A phenylalanine on a loop, with a proline beside it, offered a nonpolar surface amid the charged side chains and glycine-rich loops of this site. It belonged to the target, a bifunctional 4-hydroxy-2-oxoglutarate aldolase/2-dehydro-3-deoxy-phosphogluconate aldolase from Acidobacteriota.

Target sequence: MKKETVLSFIRDVGIVPVVRTNSAESAIRSIEAIYRGGIRAAEITMTVPGAIKALEKVADQFGDKIVLGAGTVLDPETARVCMLAGAEFFVTPALRVSTIEMAKRYSKVICPGALTPTEVMTAWDAGADIVKIFPCGNVGGPKYIKALKAPFPHIEMIPTGGVNLETAGEFLKAGACAVAVGGELVDAKTIAEGKFDVFEERARKYLEVIARTRSEMKAAAAA

Starting minibinder, 85 residues: MSEGEKKLEELREIMGNSLRFRIMEAILYEVKKHPDSSNLDDLKEQVEELAAIAFAENRGREKAMELMKKGEETFNAFHEEGLNS

A model of the two together, with the target as the first chain:
Amino acid sequence: MKKETVLSFIRDVGIVPVVRTNSAESAIRSIEAIYRGGIRAAEITMTVPGAIKALEKVADQFGDKIVLGAGTVLDPETARVCMLAGAEFFVTPALRVSTIEMAKRYSKVICPGALTPTEVMTAWDAGADIVKIFPCGNVGGPKYIKALKAPFPHIEMIPTGGVNLETAGEFLKAGACAVAVGGELVDAKTIAEGKFDVFEERARKYLEVIARTRSEMKAAAAA
Amino acid sequence: MSEGEKKLEELREIMGNSLRFRIMEAILYEVKKHPDSSNLDDLKEQVEELAAIAFAENRGREKAMELMKKGEETFNAFHEEGLNS
């Protein structure tokens, strides 16, 4: 899949599920449920046991039907391994320029983590496609995104941490191009109970919130 | 010092008094104060990722994973203490 197609899809769908589970099998089942709910993007975190195998299996099962990413990518070597396993985009928890350079070398989408204005600028200058603002909820949430967007209207941002059904719309209105959702969408208790259909239903609700929010934003801009 | 506070101090010794450590500290005390919160999995994931950041840039993947595990253990201790108070 071409880089610009991956990047365009992330912005269009407006949400990236962050799949952090206790096994490769539960990660795959969670993504199947999220996919049935209509969200055709997901990142598998490198904390998942057998994460590389999970990436390979999801890539084989879904092909181009899903925009698949790797999260918690801590170094360029891990980014390269995830690329070979089929990941199309990479999300890091912190700013590491060498990881950004690795993604650029192979024309892959990279969403490096940053928090402070200097880190955000550094990530963007190094070639970030979308800057992950993490952990956003404890530093002001949507208000913090709005504050960052004021001097940096040209920087694409994806808030992580504090994103749920109540806040997702607020983040988009603050100027985020998409949101990343972890445990508020895919949680350990629901997996332990085998209730993967709950993730399908939550995925539908997030898409409804995003669609409604974007409609409201379009209406407000026309007024 | 509570068991959660002892574990948090172990993390401080490794992470320093960094911005990320202070945010982690704030989250952990919020979890203790509101142990029945519906967003516990989101907050736990944040604690784990914040712990990992201190090492990711300079120490390698294995150390980052070790810190994430310590972050999880610290989170669980604070949550259990909140449930028991």

All structures and outcomes here were computed, and none was checked by experiment.

The binder began with helix 3 across the site. Its Gln46, Glu49, Leu50 and Ile53 met that phenylalanine, target Phe134, while its Glu48 and Glu49 formed salt bridges with target Arg20. On helix 2, the binder's own Arg20 paired with target Glu119, and helix 4 rested against target Met46, Thr47 and Thr72. Each design mutated the current lead, meaning the best binder so far.

The first design put alanine in place of Ile53 on helix 3, and predicted affinity improved. Alanine still touched target Pro93 and Ala94 but no longer reached Phe134, and binder Arg61 lost a hydrogen bond to the target backbone. Perhaps a smaller side chain let the helix sit more comfortably. This became the current lead.

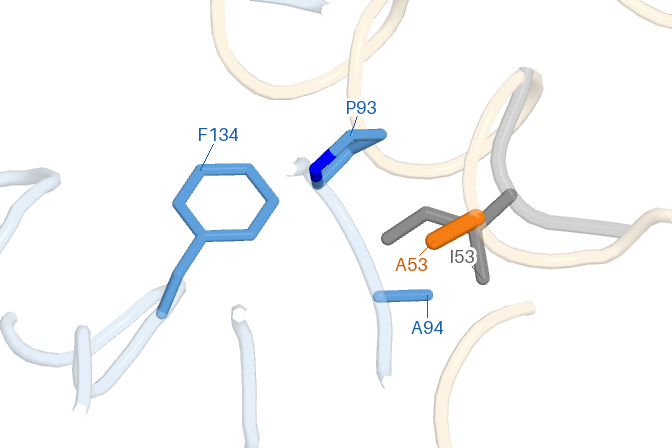
Alanine (orange) in place of Ile53 (gray), with target Pro93, Ala94 and Phe134 in blue. In every panel, a dashed line is a polar contact in that particular model; the text counts only contacts that most of the models share.

Next came tyrosine in place of Phe55 on helix 3, a predicted regression from the current lead. Neither ring made lasting contact with the target, so the contacts left the loss unexplained. Phenylalanine stayed.

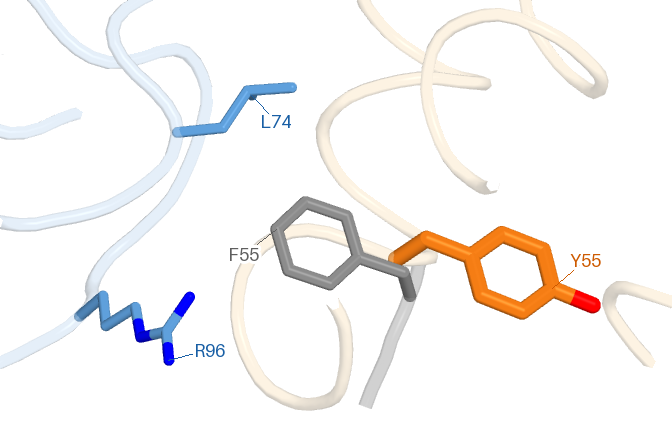
Tyrosine in place of Phe55, with target Leu74 and Arg96.

With serine in place of Ile27, alanine of Ser38, histidine of Gln46 and tyrosine of Met68, the binder was predicted to be a far looser partner. It could not be placed reliably on the target. Previously, Ile27 had touched target Asn138, Gln46 target Phe134 and Gly161, and Met68 target Thr47 and Thr72. Disturbing three helices together may have been too much.

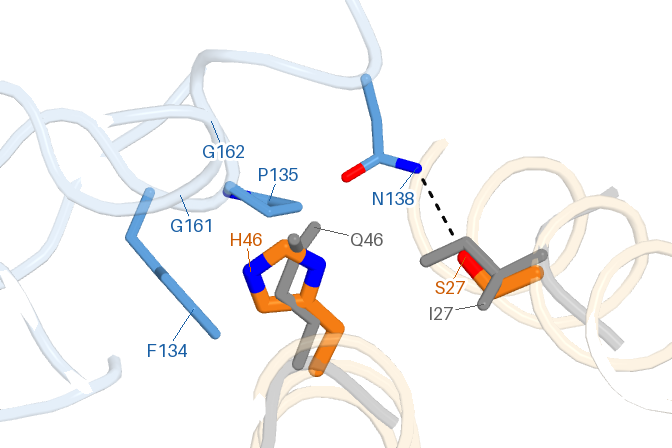
Histidine in place of Gln46 and serine in place of Ile27, with target Phe134, Asn138 and Gly161.

When glutamate went in place of both Arg20 and Gln46, methionine in place of Leu50 and lysine in place of Arg61, predicted binding fell sharply. No dependable complex emerged. Reversing the charge that faced target Glu119 was one plausible cause, and altering Leu50's fit against target Phe134 and Pro135 was another.

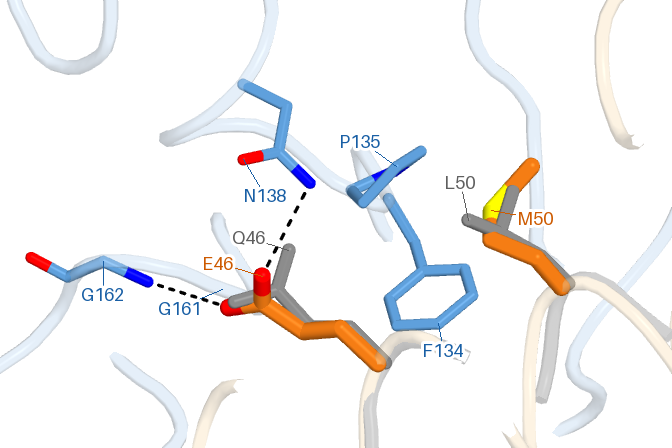
Glutamate in place of Gln46 and methionine in place of Leu50, with target Phe134 and Pro135.

The computed verdict on glycine in place of Asp41, phenylalanine of Leu50 and glutamine of Asn58, all on helix 3, was greatly reduced binding. Asp41 had hydrogen-bonded to the backbone of target Ala188, and Asn58 to target Arg96. The new arrangement was too uncertain to read, though glycine can loosen a helix and a ring can crowd a leucine's space.

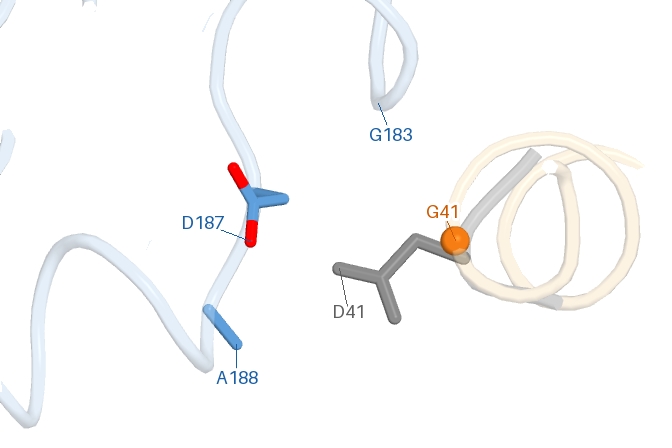
Glycine in place of Asp41, with target Gly183, Asp187 and Ala188.

Modelled binding with threonine in place of Asp42 on helix 3 seemed weaker than the current lead's. Threonine replaced a like-charge encounter with target Glu184 by a hydrogen bond, but gave up the bond to target Gly162's backbone. Neighbouring binder residues also lost their packing against target Gly161 and Gly183, and these losses may have outweighed the gain.

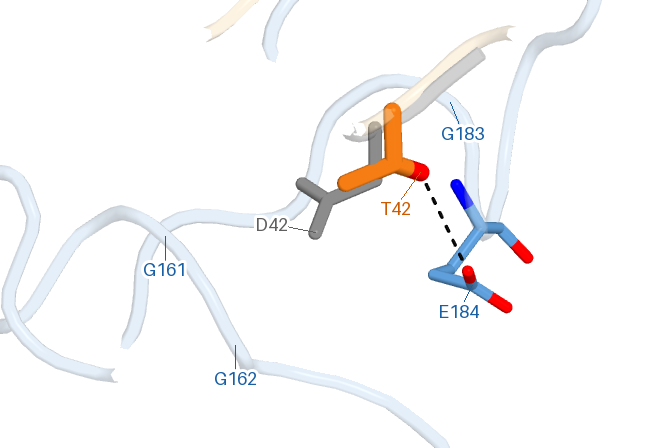
Threonine in place of Asp42, with target Gly162, Gly183 and Glu184.

The next design put glutamate in place of Gln46, glycine of Arg59 and lysine of Arg61, and predicted affinity improved. Glu46 stayed against target Phe134 and exchanged Gly161 for Pro135. The backbone of loop residue Gly59 hydrogen-bonded to target Arg96, Lys61 on helix 4 settled against target Leu74 and Asp75, and binder Glu49 gained a salt bridge to target Lys132. All three mutations were carried forward. Two had appeared in a design that fared badly, a reminder that a group's result need not apply to each member.

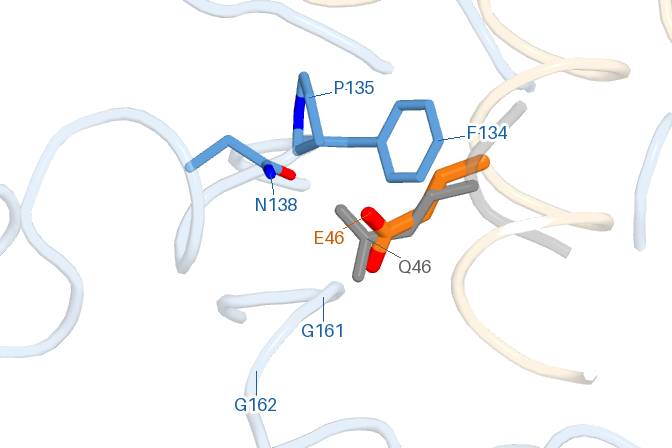
Glutamate in place of Gln46, with target Phe134, Pro135 and Gly161.

Phenylalanine in place of Glu45 on helix 3 was a predicted improvement on the current lead. Both side chains lay against target Arg20, and binder Glu49 now packed against target Thr72. An aromatic ring can cover arginine's flat charged group and nonpolar stem, which may have suited this spot better than another acid. The mutation was kept.

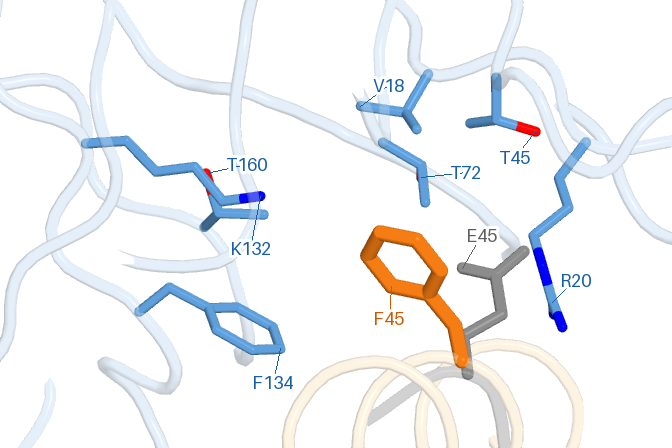
Phenylalanine in place of Glu45, with target Val18, Arg20 and Thr160.

With arginine back in place of Gly59, the binder was predicted to be a looser partner. Glycine had only brushed target Arg96 in the current lead, and arginine made no persistent contact. Glycine's backbone freedom may have suited this loop, or the two arginines may have repelled each other.

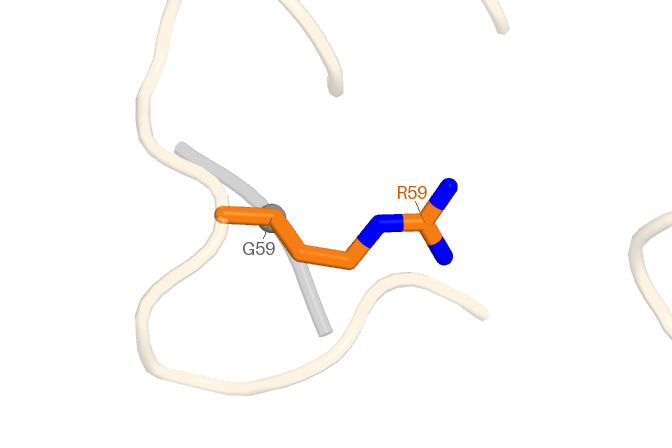
Arginine in place of Gly59, with no target residue near enough to draw.

When proline went in place of Glu57 late in helix 3, predicted binding stayed about level. Glutamate had made no lasting contact, whereas proline grazed target Leu95, and binder Lys61 gained a hydrogen bond to target Thr78. These additions brought no clear benefit, and Glu57 remained.

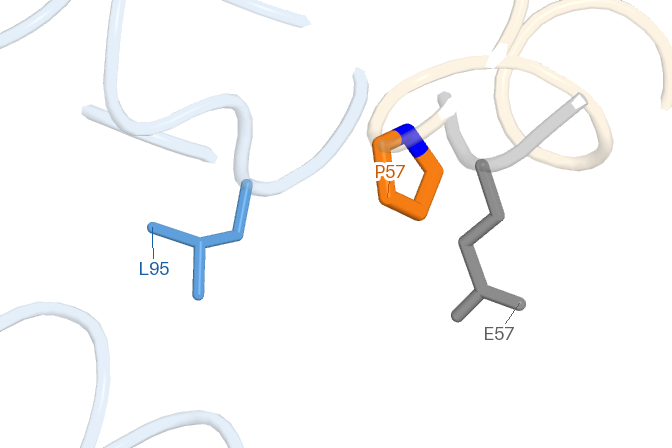
Proline in place of Glu57, with target Leu95.

The computed verdict on leucine in place of Ile23, glutamate of Phe45, glutamine of Glu46 and isoleucine of Ala53 was much reduced binding. Leu23 on helix 2 added contact with target Val139, and the other three regained their starting contacts, but packing by binder Glu49 on target Thr72 and by binder Lys61 on target Leu74 disappeared. Undoing earlier gains probably mattered more than the extra contacts.

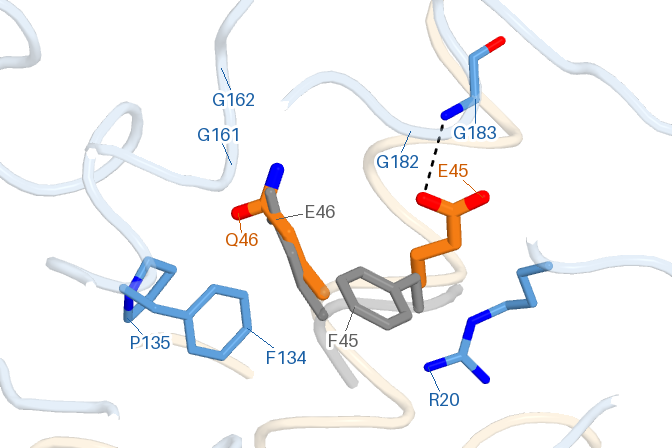
Glutamine in place of Glu46 and glutamate in place of Phe45, with target Arg20, Phe134 and Gly183.

With arginine in place of Ile23, glutamate of Asp41, isoleucine of Phe55 and arginine of Lys61, modelled binding seemed far weaker than the current lead's. The binder's position became uncertain. Ile23 had covered target Pro135 and Asn138, where a long charged side chain might fit poorly, but no single mutation could be blamed.

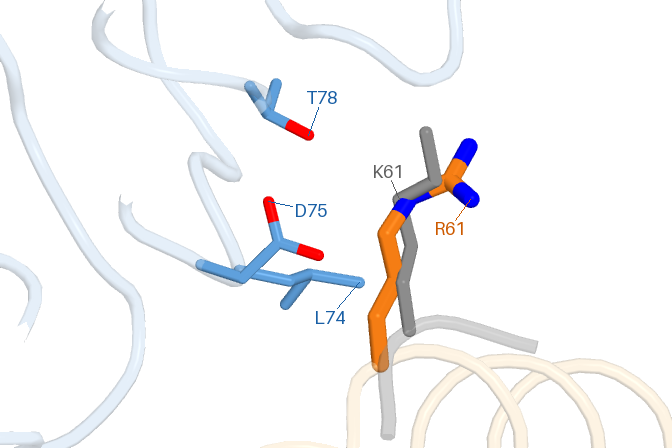
Arginine in place of Lys61, with target Leu74, Asp75 and Thr78.

Another design put asparagine in place of Asp42, tyrosine of Glu49, and leucine of both Phe55 and Met68, and predicted affinity worsened greatly. There was no trustworthy complex to inspect. Glu49 had hydrogen-bonded to target Thr72 and paired with target Lys132, so a bulky, uncharged tyrosine there was a likely suspect.

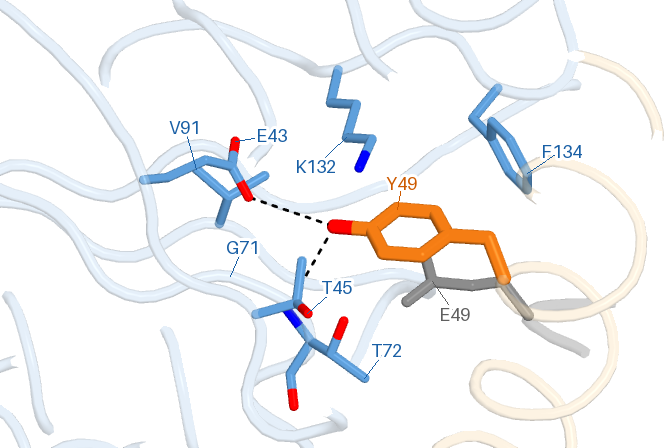
Tyrosine in place of Glu49, with target Thr72, Lys132 and Phe134.

Next came glutamate in place of Arg20, proline of Ser38 and leucine of Glu48, a predicted step back from the current lead. Binder position 20 now set an acid beside target Glu119, and Leu48 lost the salt bridge to target Arg20, while loop position 38 stayed out of contact. The poorer charge pairing probably contributed.

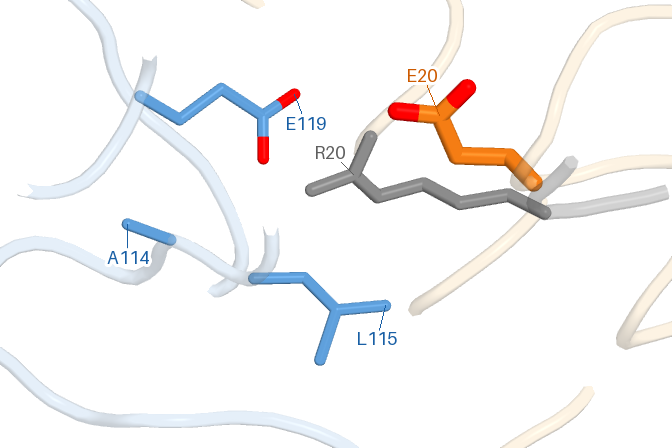
Glutamate in place of binder Arg20, with target Leu115 and Glu119.

With isoleucine in place of Asp41, serine of Asp42, phenylalanine of Glu48 and glutamine of Lys61, the binder was expected to be a much looser partner. Gln61 made hydrogen bonds around target Leu74 and Thr78, and Ser42 bonded to target Glu184. However, bonds to the backbone of target Ala188 and Gly183 vanished, and Phe48 offered target Arg20 packing instead of a salt bridge. Removing the three acids may have cost more than the new bonds repaid.

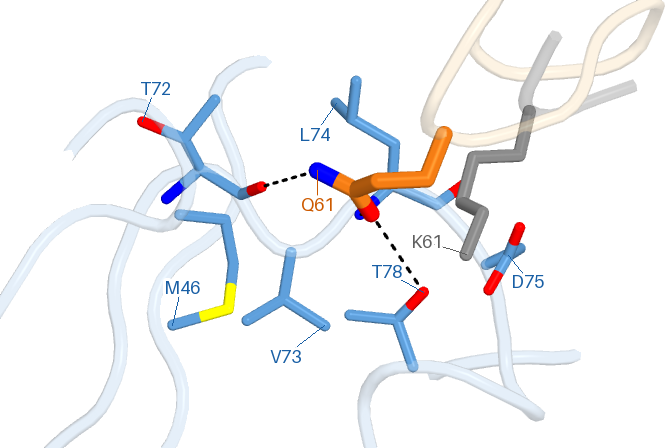
Glutamine in place of Lys61, with target Thr72, Leu74, Asp75 and Thr78.

When tyrosine went in place of Leu19, histidine of Arg20, tryptophan of Phe45 and valine of Phe55, predicted binding went up. On helix 2, Tyr19 kept contact with target Leu115, reached Thr116 and hydrogen-bonded to Glu119, which binder position 20 no longer engaged. Trp45 extended beyond target Arg20 to Val18 and Thr160, while Val55 stayed off the interface. The larger rings plausibly helped, though neither was introduced alone. All four mutations were kept.

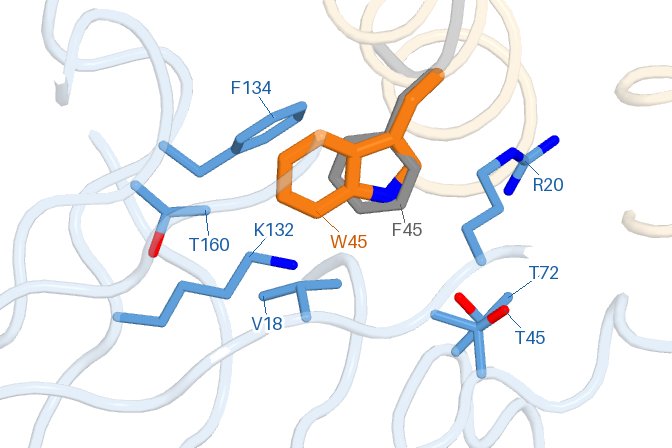
Tryptophan in place of Phe45, with target Val18, Arg20 and Thr160.

The computed verdict on isoleucine in place of Tyr19, glycine of Glu48, valine of Glu49 and tryptophan of Gly59 was severely reduced binding. The old residues had made polar links to target Glu119, Arg20, Lys132 and Arg96, respectively. Disrupting these together might explain why the binder found no convincing position.

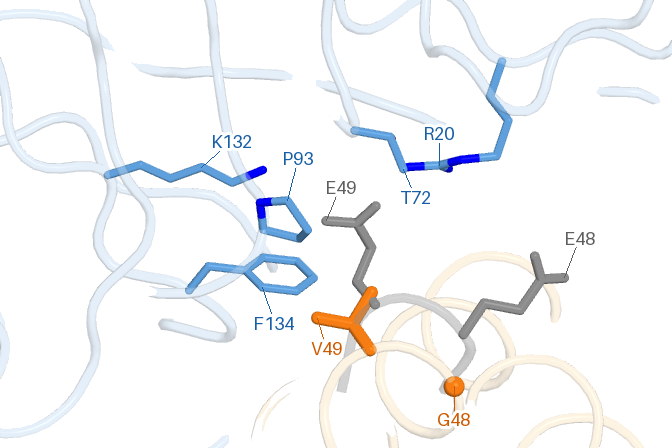
Valine in place of Glu49 and glycine in place of Glu48, with target Arg20, Thr72 and Lys132.

Modelled binding with arginine in place of Tyr19 seemed weaker than the current lead's. Arginine still touched target Leu115 and Thr116 but lost both the packing and the hydrogen bond with Glu119, despite its opposite charge. Tyrosine's rigid ring probably positioned its polar group better, and it stayed.

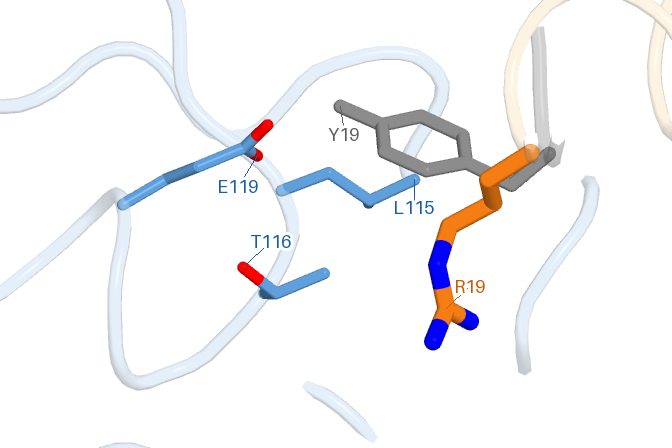
Arginine in place of Tyr19, with target Leu115, Thr116 and Glu119.

The best design overall was therefore the one carrying Tyr19, His20, Trp45, Glu46, Ala53, Val55, Gly59 and Lys61. Its interface was modelled with confidence, and its predicted binding was far better than the starting binder's.

Final sequence: MSEGEKKLEELREIMGNSYHFRIMEAILYEVKKHPDSSNLDDLKWEVEELAAAAVAENGGKEKAMELMKKGEETFNAFHEEGLNS

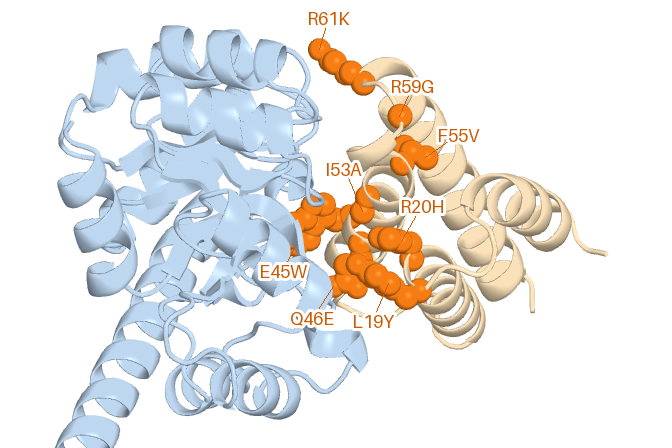
The whole final complex, with the target pale blue, the binder pale orange and side chains that differ from the start as orange spheres.

The predictions favored a binder anchored by helix 3. Single mutations gave the clearest support for an aromatic ring at position 45 against target Arg20, a small side chain at 53 by target Pro93, glycine at 59 near target Arg96, and tyrosine at 19 beside target Glu119. Contacts and grouped mutations suggested, less firmly, glutamates at binder positions 48 and 49 for target Arg20 and Lys132, aliphatic side chains at 23 and 50 over target Pro135, glutamate at 46 against target Phe134, and lysine at 61 by target Leu74. The binder's aspartates at 41 and 42 held the target's backbone despite nearby acids. The predictions disfavored threonine at 42, tyrosine at 55 and arginine at 19 or 59, along with designs that faced target Glu119 with an acid or removed the binder's glutamates at 48 and 49.